# Fitting a nanobody to a Klebsiella Abi protein

A tyrosine sits on a loop of an Abi family protein from Klebsiella pneumoniae, near helices bearing both hydrophobic and charged side chains. This surface is the target for a nanobody binder. Nothing here was measured: every structure and every effect on binding is a computer prediction.

Target sequence: MSDLIPYQKPYQSSSDLCQKLQRDGLTIADVDNARKVLERCSYYRFKAYLIPFRDEATRRYYPEATFDKAHELYLFDQELRLLVLN

Starting nanobody: QVQLQESGGGLVQAGGSLRLSCAASGSTDNILQTGWYRQAPGKEREFVAGIILGIFDRYADSVKGRFTISRDNAKNTVYLQMNSLKPEDTAVYYCAVRKPNGIGVGIGPAGGIDYWGQGTQVTVSS

Predicted complex (target, then binder):
């Protein structure tokens, strides 16, 4: 009888997050990759690297802000933290 | 830890140009954000332009199209090219940097700045 139980959608948060980011003005060139990045990273952790690209007063991303630039900042900070821990 | 030295200010006629430099020394390996701010007499310090790692820059609306921020990583120096200057641009210009622990604050308001330069005067005559 397991085939009678509706499959609950297991994970819409990364897709929903990407849609929200785009609504707020963030350019995402490769949505599939962005979803994968958000799935590998906690959104709460990754969100900190999006904040520098967003206007605090309007809560919209600046023109020319992109997911890839925020991801680049994230990778830079992760490498820096590994160096400090040594 | 980080020392910032601005240069390039001075007196210029309206319509003229100046290039400001901000040389950073000390613990510069982990500077994430560098910005230019200005303060005119009797006014609060305001954001002019900012740059993150050389990969993202932003400008105040009042200077868009006239000012350009850039970074020379080899010299740990950030520049502000100021063209088509107006008397309203008259101010002391400050260089400012933010290090990693300030990632949660966007480019813009002065909050969360780790280091400031001493400032350089820009005066634009009409």
């Amino acid at each position: 009888m397991s085939d009678l139980i509706p499959y609950q959608k297991p994970y819409q948060s990364s897709s929903d997050l990407c849609q929200k980011l785009q609504r707020d003005g963030l350019t995402i060139a490769d949505v599939d990759n962005a979803r994968k990045v958000l799935e590998r990273c906690s959104y709460y952790r990754f969100k900190a690297y999006l904040i520098p690209f967003r206007d605090e007063a309007t809560r919209r991303y600046y023109p020319e802000a992109t997911f890839d630039k925020a991801h680049e900042l994230y990778l830079f900070d992760q490498e820096l933290r590994l160096l400090v821990l040594n | 830890q980080v020392q910032l030295q601005e240069s390039g200010g001075g007196l210029v006629q309206a319509g003229g140009s100046l290039r400001l430099s901000c040389a950073a020394s000390g613990s510069t390996d982990n500077i994430l954000q560098t910005g230019w701010y200005r303060q005119a007499p009797g006014k609060e310090r305001e954001f002019v332009a900012g740059i993150i790692l050389g990969i993202f820059d932003r400008y105040a609306d009042s200077v868009k199209g006239r000012f350009t921020i850039s970074r020379d990583n080899a010299k740990n120096t950030v520049y502000l090219q100021m063209n088509s200057l107006k008397p309203e641009d008259t101010a002391v210009y400050y260089c400012a940097v933010r290090k990693p622990n300030g990632i949660g604050v966007g480019i813009g308001p002065a909050g969360g700045i780790d280091y400031w330069g001493q400032g350089t005067q820009v005066t634009v005559s009409s």

Numbering runs sequentially along each chain. The tyrosine is target Y62, and its loop spans the site's residues from P52 to A65. All swaps are in the binder. Each mutant is built on and compared with the working design, the best so far.

## G106S/P109S

In the binder's CDR3 loop, G106 grazes target P52 and P109 grazes target E56. With serine at both positions, predicted binding is much stronger, and this becomes the working design.

S106 hydrogen-bonds to target Y62 and the R54 backbone, while binder I107 gains a backbone hydrogen bond with target P52. Binder R58 loses its hydrogen bond to Y62. The new hydroxyl at 106 plausibly anchors CDR3, though neither swap is tested alone.

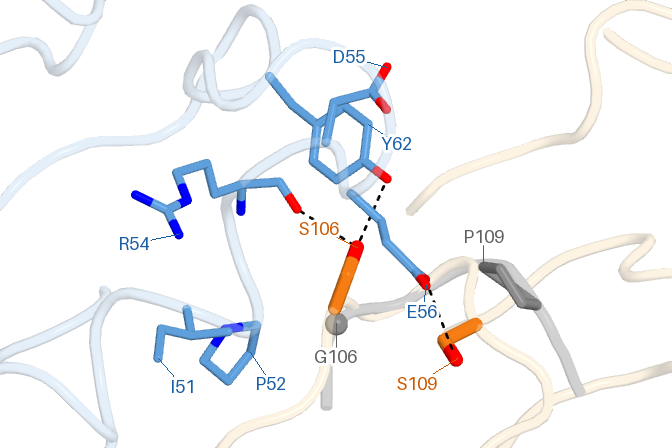
G106S/P109S near target R54, E56 and Y62, with old side chains gray, new ones orange and target residues blue. In every panel, a dashed line is a polar contact in that particular model; the text follows the consensus of the predictions, so the two can differ.

## N30S/I103L

N30 in CDR1 rests on target L80, and I103 in CDR3 on target Y49, P52 and L73. The pair of swaps is predicted to weaken binding and is dropped.

S30 still reaches L80, but L103 keeps only Y49. Leucine branches farther from the backbone than isoleucine and may fill this space less well.

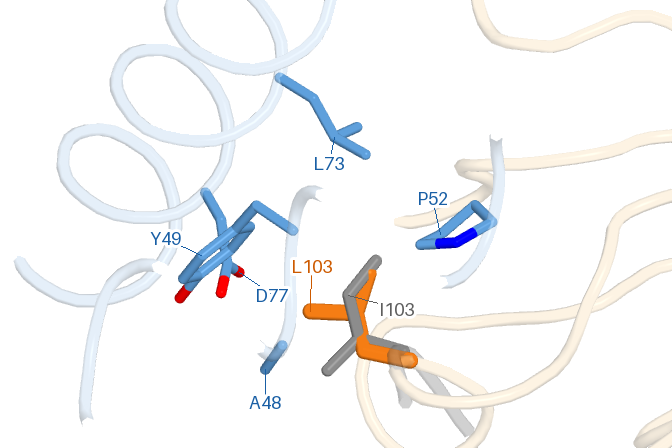
I103L near target Y49, P52 and L73.

## R58I/S106T

R58 in CDR2 lies against target Y62, which also hydrogen-bonds with binder S106. Predicted binding is much weaker, with no reliable placement of the nanobody.

Threonine's extra methyl could crowd the hydroxyl's partners, or isoleucine may be a poor substitute for the long arginine.

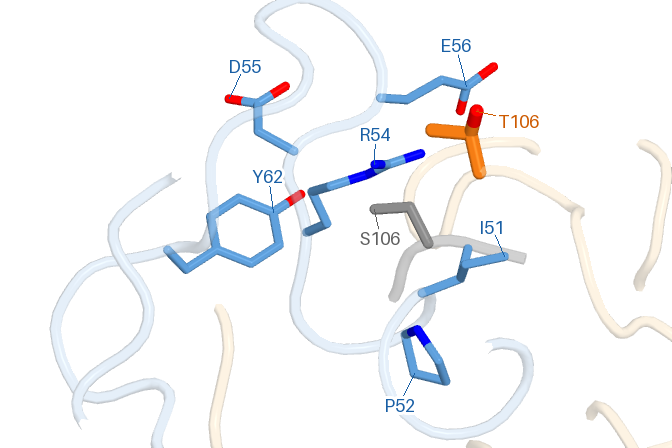
S106T, overlaid on the working design's pose, near target R54 and Y62.

## D29N/F56W/R58K

D29 in CDR1 brushes target F76 and L80. F56 in CDR2 nestles among target F53, Y62, E64, A65 and K69, while binder R58 meets Y62. These swaps are predicted to destabilize the complex severely.

No dependable pose emerges. Tryptophan may be too large for the phenylalanine's niche, but the other swaps could contribute.

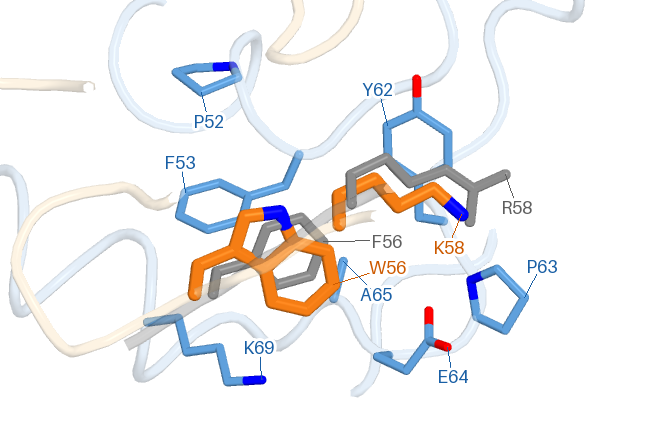
F56W/R58K near target F53, Y62 and E64.

## S109H

Binder S109 makes only glancing contact with target E56. With histidine here, predicted binding is weaker, so serine stays.

H109 both packs against E56 and hydrogen-bonds to it. These apparent gains leave the result unexplained: an added hydrogen bond does not guarantee a better design.

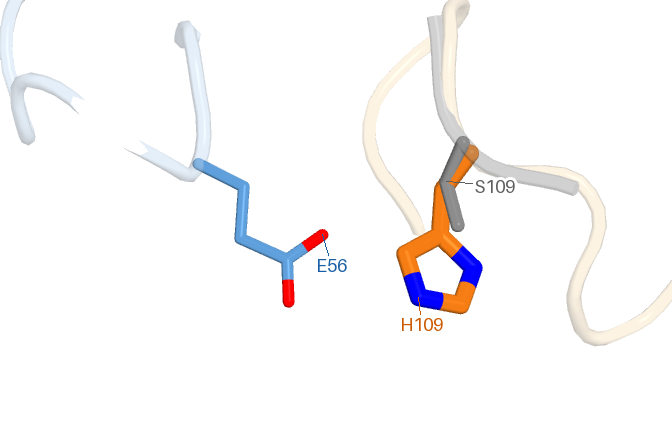
S109H beside target E56.

## N30G/S109W

Binder N30 leans on target L80, and binder S109 skims target E56. This mutant is predicted to impair binding greatly.

G30 nearly loses L80. W109 reaches target P52 and bonds to its backbone, but the nanobody shifts and S106 loses both hydrogen bonds. The bulky ring may win its contacts by displacing more useful ones.

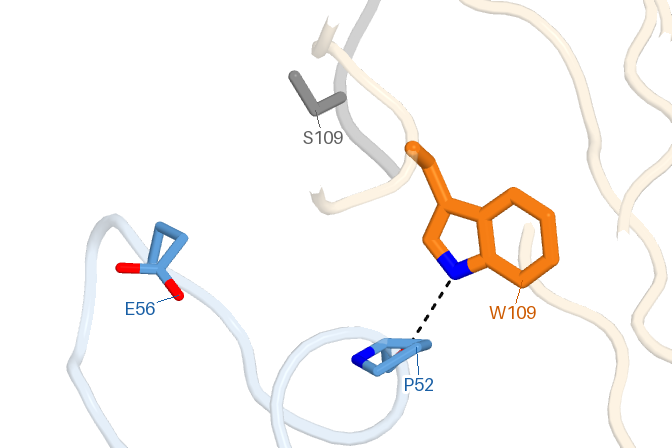
S109W near target P52 and E56.

## I52V/L53F/V105I

In CDR2, I52 contacts target F53 and L73, and L53 contacts target L73 and F76. V105 in CDR3 grazes target I51 and P52. Predicted binding is far weaker, and the pose becomes uncertain.

All three replacements remain hydrophobic, which suggests that shape matters too, without singling out one swap.

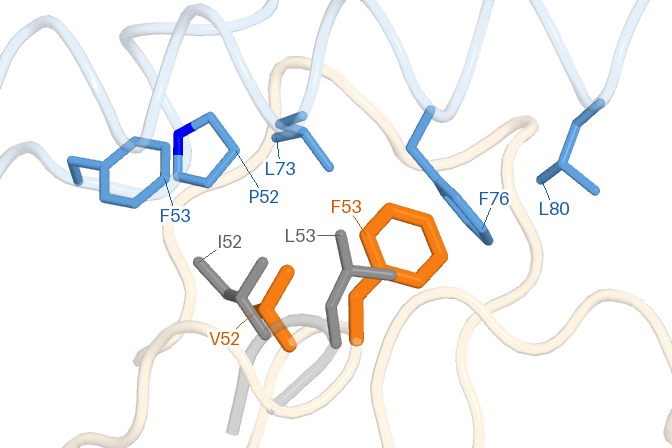
I52V/L53F near target F53, L73 and F76.

## F56I/I103F

Binder F56 fills the niche beside target Y62, while binder I103 covers target Y49, P52 and L73. Exchanging their side chains is predicted to weaken binding sharply.

The complex has no trustworthy pose. A flat ring and a branched chain probably cannot fill each other's spaces.

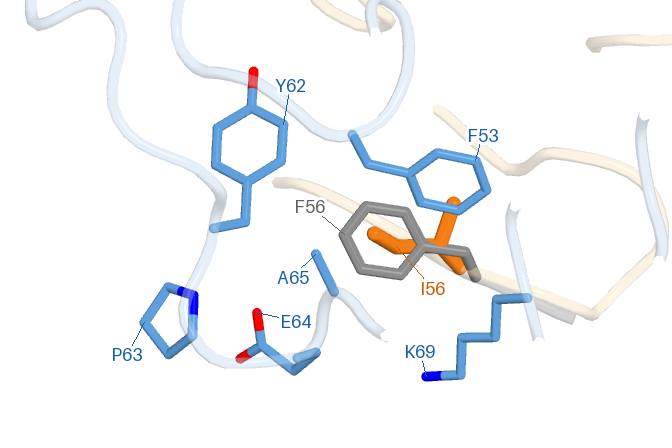
F56I near target F53, Y62 and A65.

## I55L/S106I/S109D

I55 in CDR2 lies along target K69 and E72. Binder S106 bonds to target R54 and Y62, and binder S109 sits near target E56. Predicted binding is much weaker, without a convincing pose.

Isoleucine cannot make the serine's side-chain hydrogen bonds, and aspartate may repel E56. Either could account for the loss.

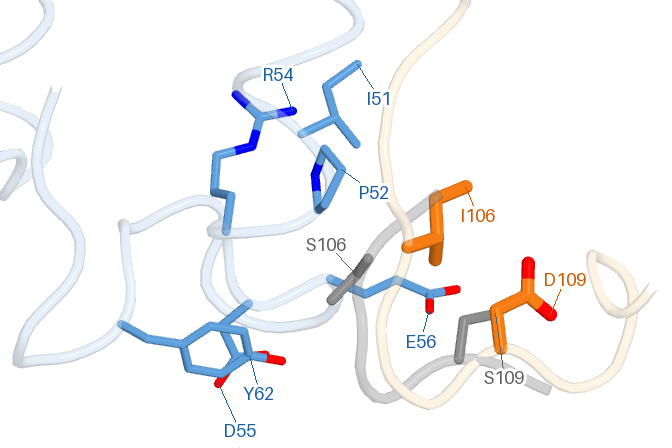
S106I/S109D, overlaid on the working design's pose, near target R54, E56 and Y62.

## I107Q

Binder I107 packs against target Y62 and shares a backbone hydrogen bond with target P52. This single swap is predicted to destabilize the complex greatly.

The nanobody no longer docks reliably. Glutamine has the same backbone groups, so the likely loss is the branched hydrophobic side chain that covers Y62 and may hold the backbone in position.

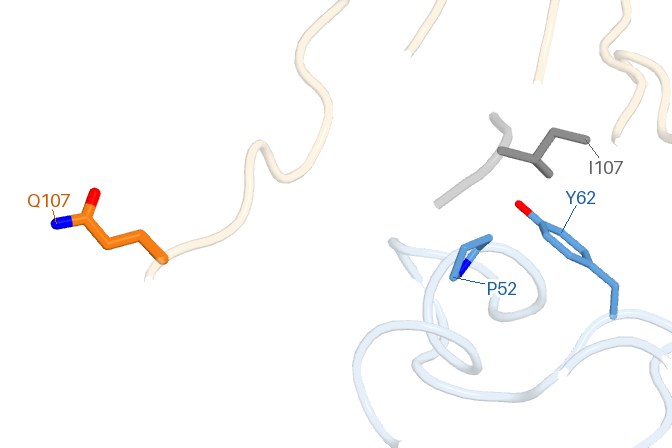
I107Q, overlaid on the working design's pose, near target P52 and Y62.

## P100F

P100 in CDR3 rests against target D77. Phenylalanine here is predicted to strengthen binding and joins the working design.

F100 spans target F76, D77 and L80. Covering more of this largely hydrophobic helix face seems to outweigh the packing lost at binder L32, I52 and F56.

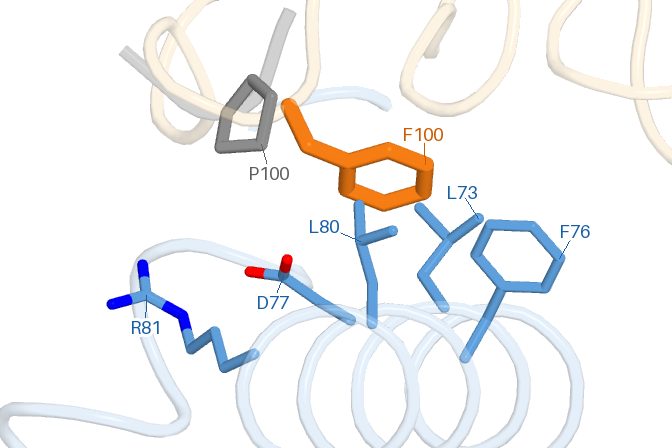
P100F near target F76, D77 and L80.

## I52W/R58K

Binder I52 touches target L73. Binder R58 lies on target Y62 and now forms a salt bridge with target E64. Predicted binding is far weaker, and no clear pose remains.

Tryptophan may overfill position 52. Lysine keeps the charge at 58 but lacks arginine's flat tip, which may suit the tyrosine ring.

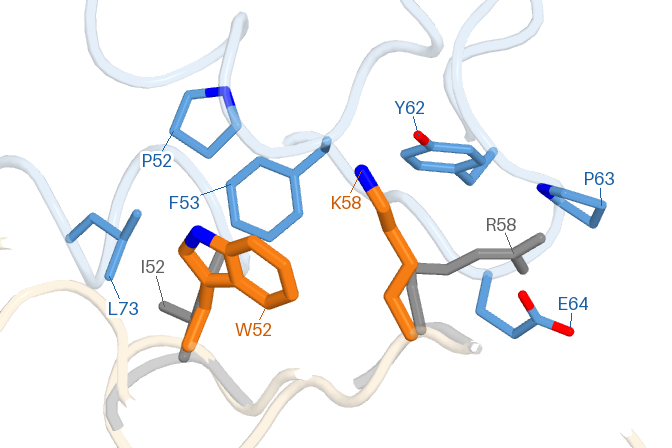
I52W/R58K, overlaid on the working design's pose, near target Y62, E64 and L73.

## R58F/V105T

Binder R58 engages target Y62 and E64, while binder V105 brushes target I51 and P52. The swaps are predicted to impair binding heavily.

T105 remains peripheral. F58 packs against target F53, Y62, E64 and A65 but cannot form the salt bridge, and binder I55 and F56 lose contacts. The new ring may be competing with F56 for its niche.

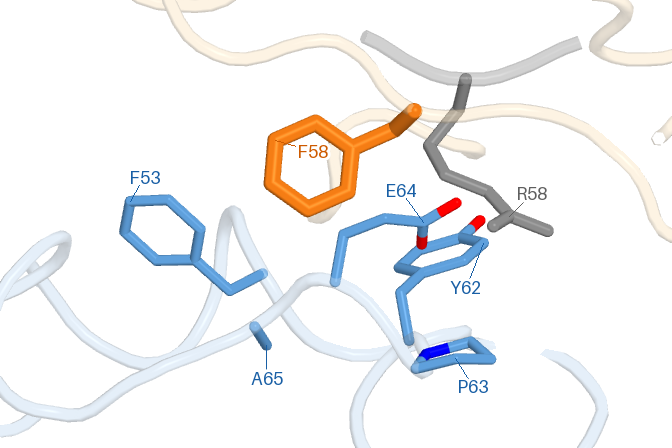
R58F near target F53, Y62, E64 and A65.

## I55P

Binder I55 lies across target K69, E72 and L73. With proline here, predicted binding is much weaker.

P55 only skims K69, and neighboring binder L53 loses target L73. Proline probably lacks the reach to cover this helix and may also distort CDR2.

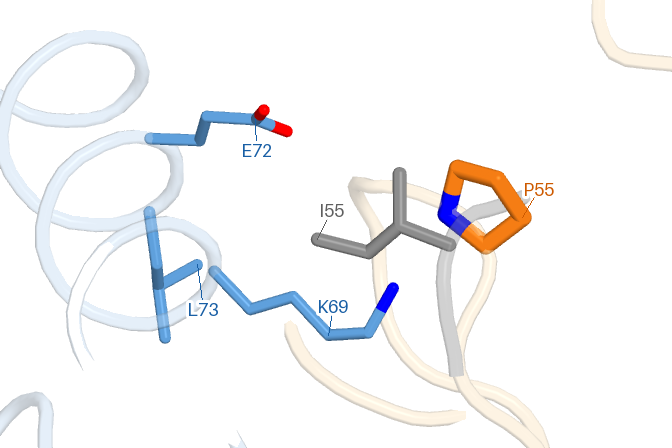
I55P near target K69, E72 and L73.

## D29S

Binder D29 makes slight contact with target F76. Predicted binding is essentially unchanged, and the working design keeps aspartate.

S29 just brushes target L80 instead, consistent with a position on the rim of the interface.

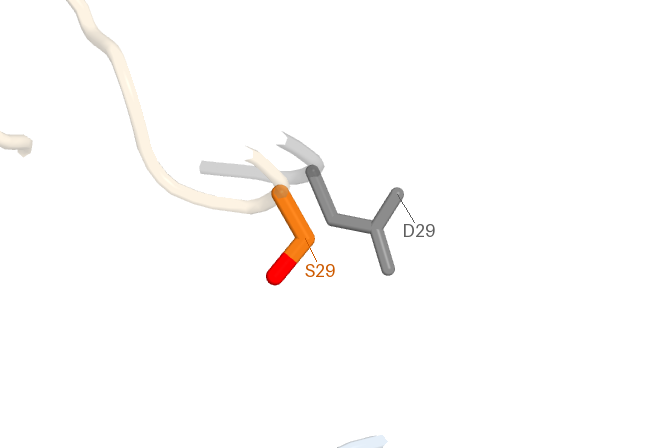
D29S, with no target residue close enough to be drawn.

## L32W/G102N/V105R

L32 in CDR1 contacts target L73. In CDR3, G102 has no lasting target contact and V105 grazes target I51 and P52. Together the swaps are predicted to improve binding, and all three carry forward.

W32 bridges target P52 and L73, while N102 and R105 gain no contacts. The broad ring linking loop to helix is the likeliest contributor, although it is not tested alone.

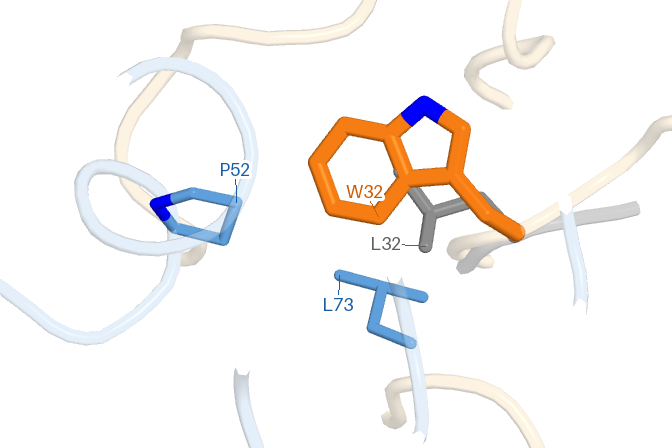
L32W near target P52 and L73.

## W32G/L53I

Binder W32 spans target P52 and L73, and binder L53 meets target L73 and F76. Predicted binding is weaker, so the working design stands.

I53 keeps both partners, but G32 has none. Binder G104 also loses a backbone hydrogen bond to target A48, and S106 its bond to target Y62. This fits a supporting role for tryptophan, without proving it.

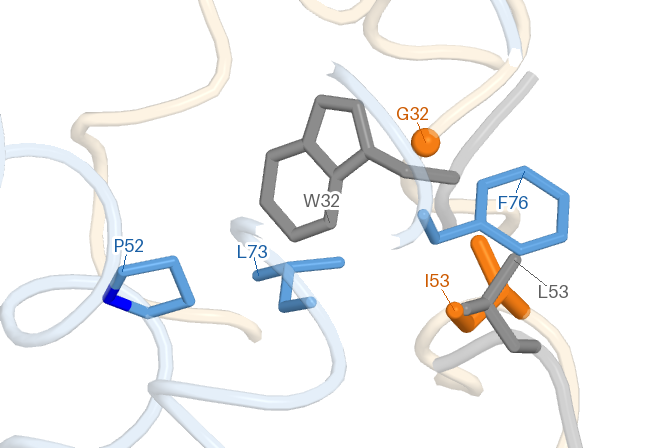
W32G/L53I near target P52, L73 and F76.

## D29E/I52T/F56Y

Binder D29 grazes target F76 and L80, binder I52 packs against target P52, F53 and L73, and binder F56 sits beside target Y62. The mutant is predicted to destabilize the complex severely, leaving its pose in doubt.

Threonine and tyrosine each bring a hydroxyl into a packed region, where it may lack room or a partner.

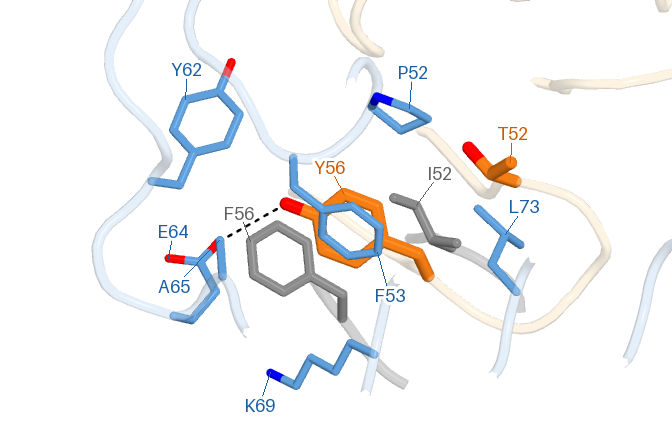
I52T/F56Y near target F53, Y62 and L73.

## D29E/N30Y/I55L

Binder D29 and N30 both skim target L80, and binder I55 lies along target K69 and E72. Predicted binding is about the same, so the swaps are not kept.

E29 and Y30 both pack against L80, while L55 trades K69 for L73. Tolerance here suggests that D29E and I55L were not the main problem in the earlier mutants containing them.

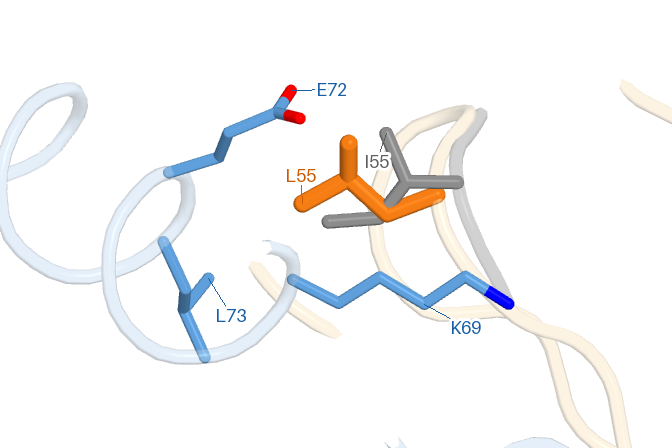
I55L near target K69, E72 and L73.

## L32W/P100F/G102N/V105R/G106S/P109S

The best design carries these six swaps. Its interface is modelled with confidence, and its predicted binding is much stronger than that of the starting nanobody.

Final nanobody: QVQLQESGGGLVQAGGSLRLSCAASGSTDNIWQTGWYRQAPGKEREFVAGIILGIFDRYADSVKGRFTISRDNAKNTVYLQMNSLKPEDTAVYYCAVRKFNNIGRSIGSAGGIDYWGQGTQVTVSS

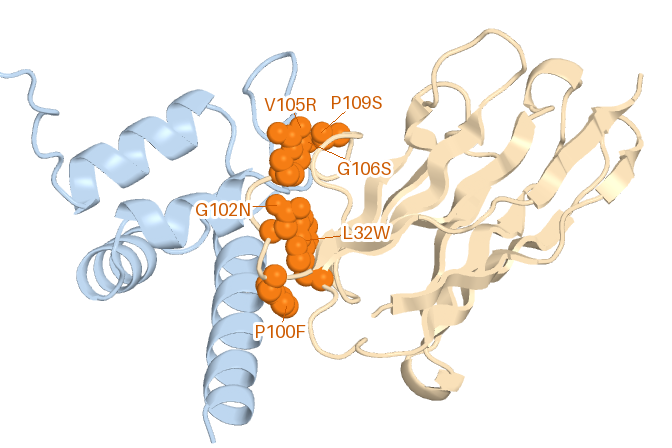
The final complex, with the target pale blue, the binder pale orange and changed side chains as orange spheres.

## What this target wants from a binder

Along the target's loop, the predictions favor a small hydroxyl at binder 106 for R54 and Y62, and isoleucine at 107 to cover Y62 while its backbone pairs with P52. Phenylalanine at binder 56 fills the adjoining niche, and arginine at 58 reaches target E64. Serine at 109, which bonds to target E56 in the final model, fares better than histidine.

On the helices, they favor hydrophobic coverage: a ring at binder 100 over target F76, tryptophan at 32 over target L73, and branched aliphatic side chains at 52, 53, 55 and 103. Binder 29 and 30 appear to offer little gain.

The predictions argue against proline at binder 55, glutamine at 107 and bulk at 109. Mutants altering 52, 56, 58 or S106 also fare poorly, though always with several swaps at once, so the evidence for each of those positions is less direct.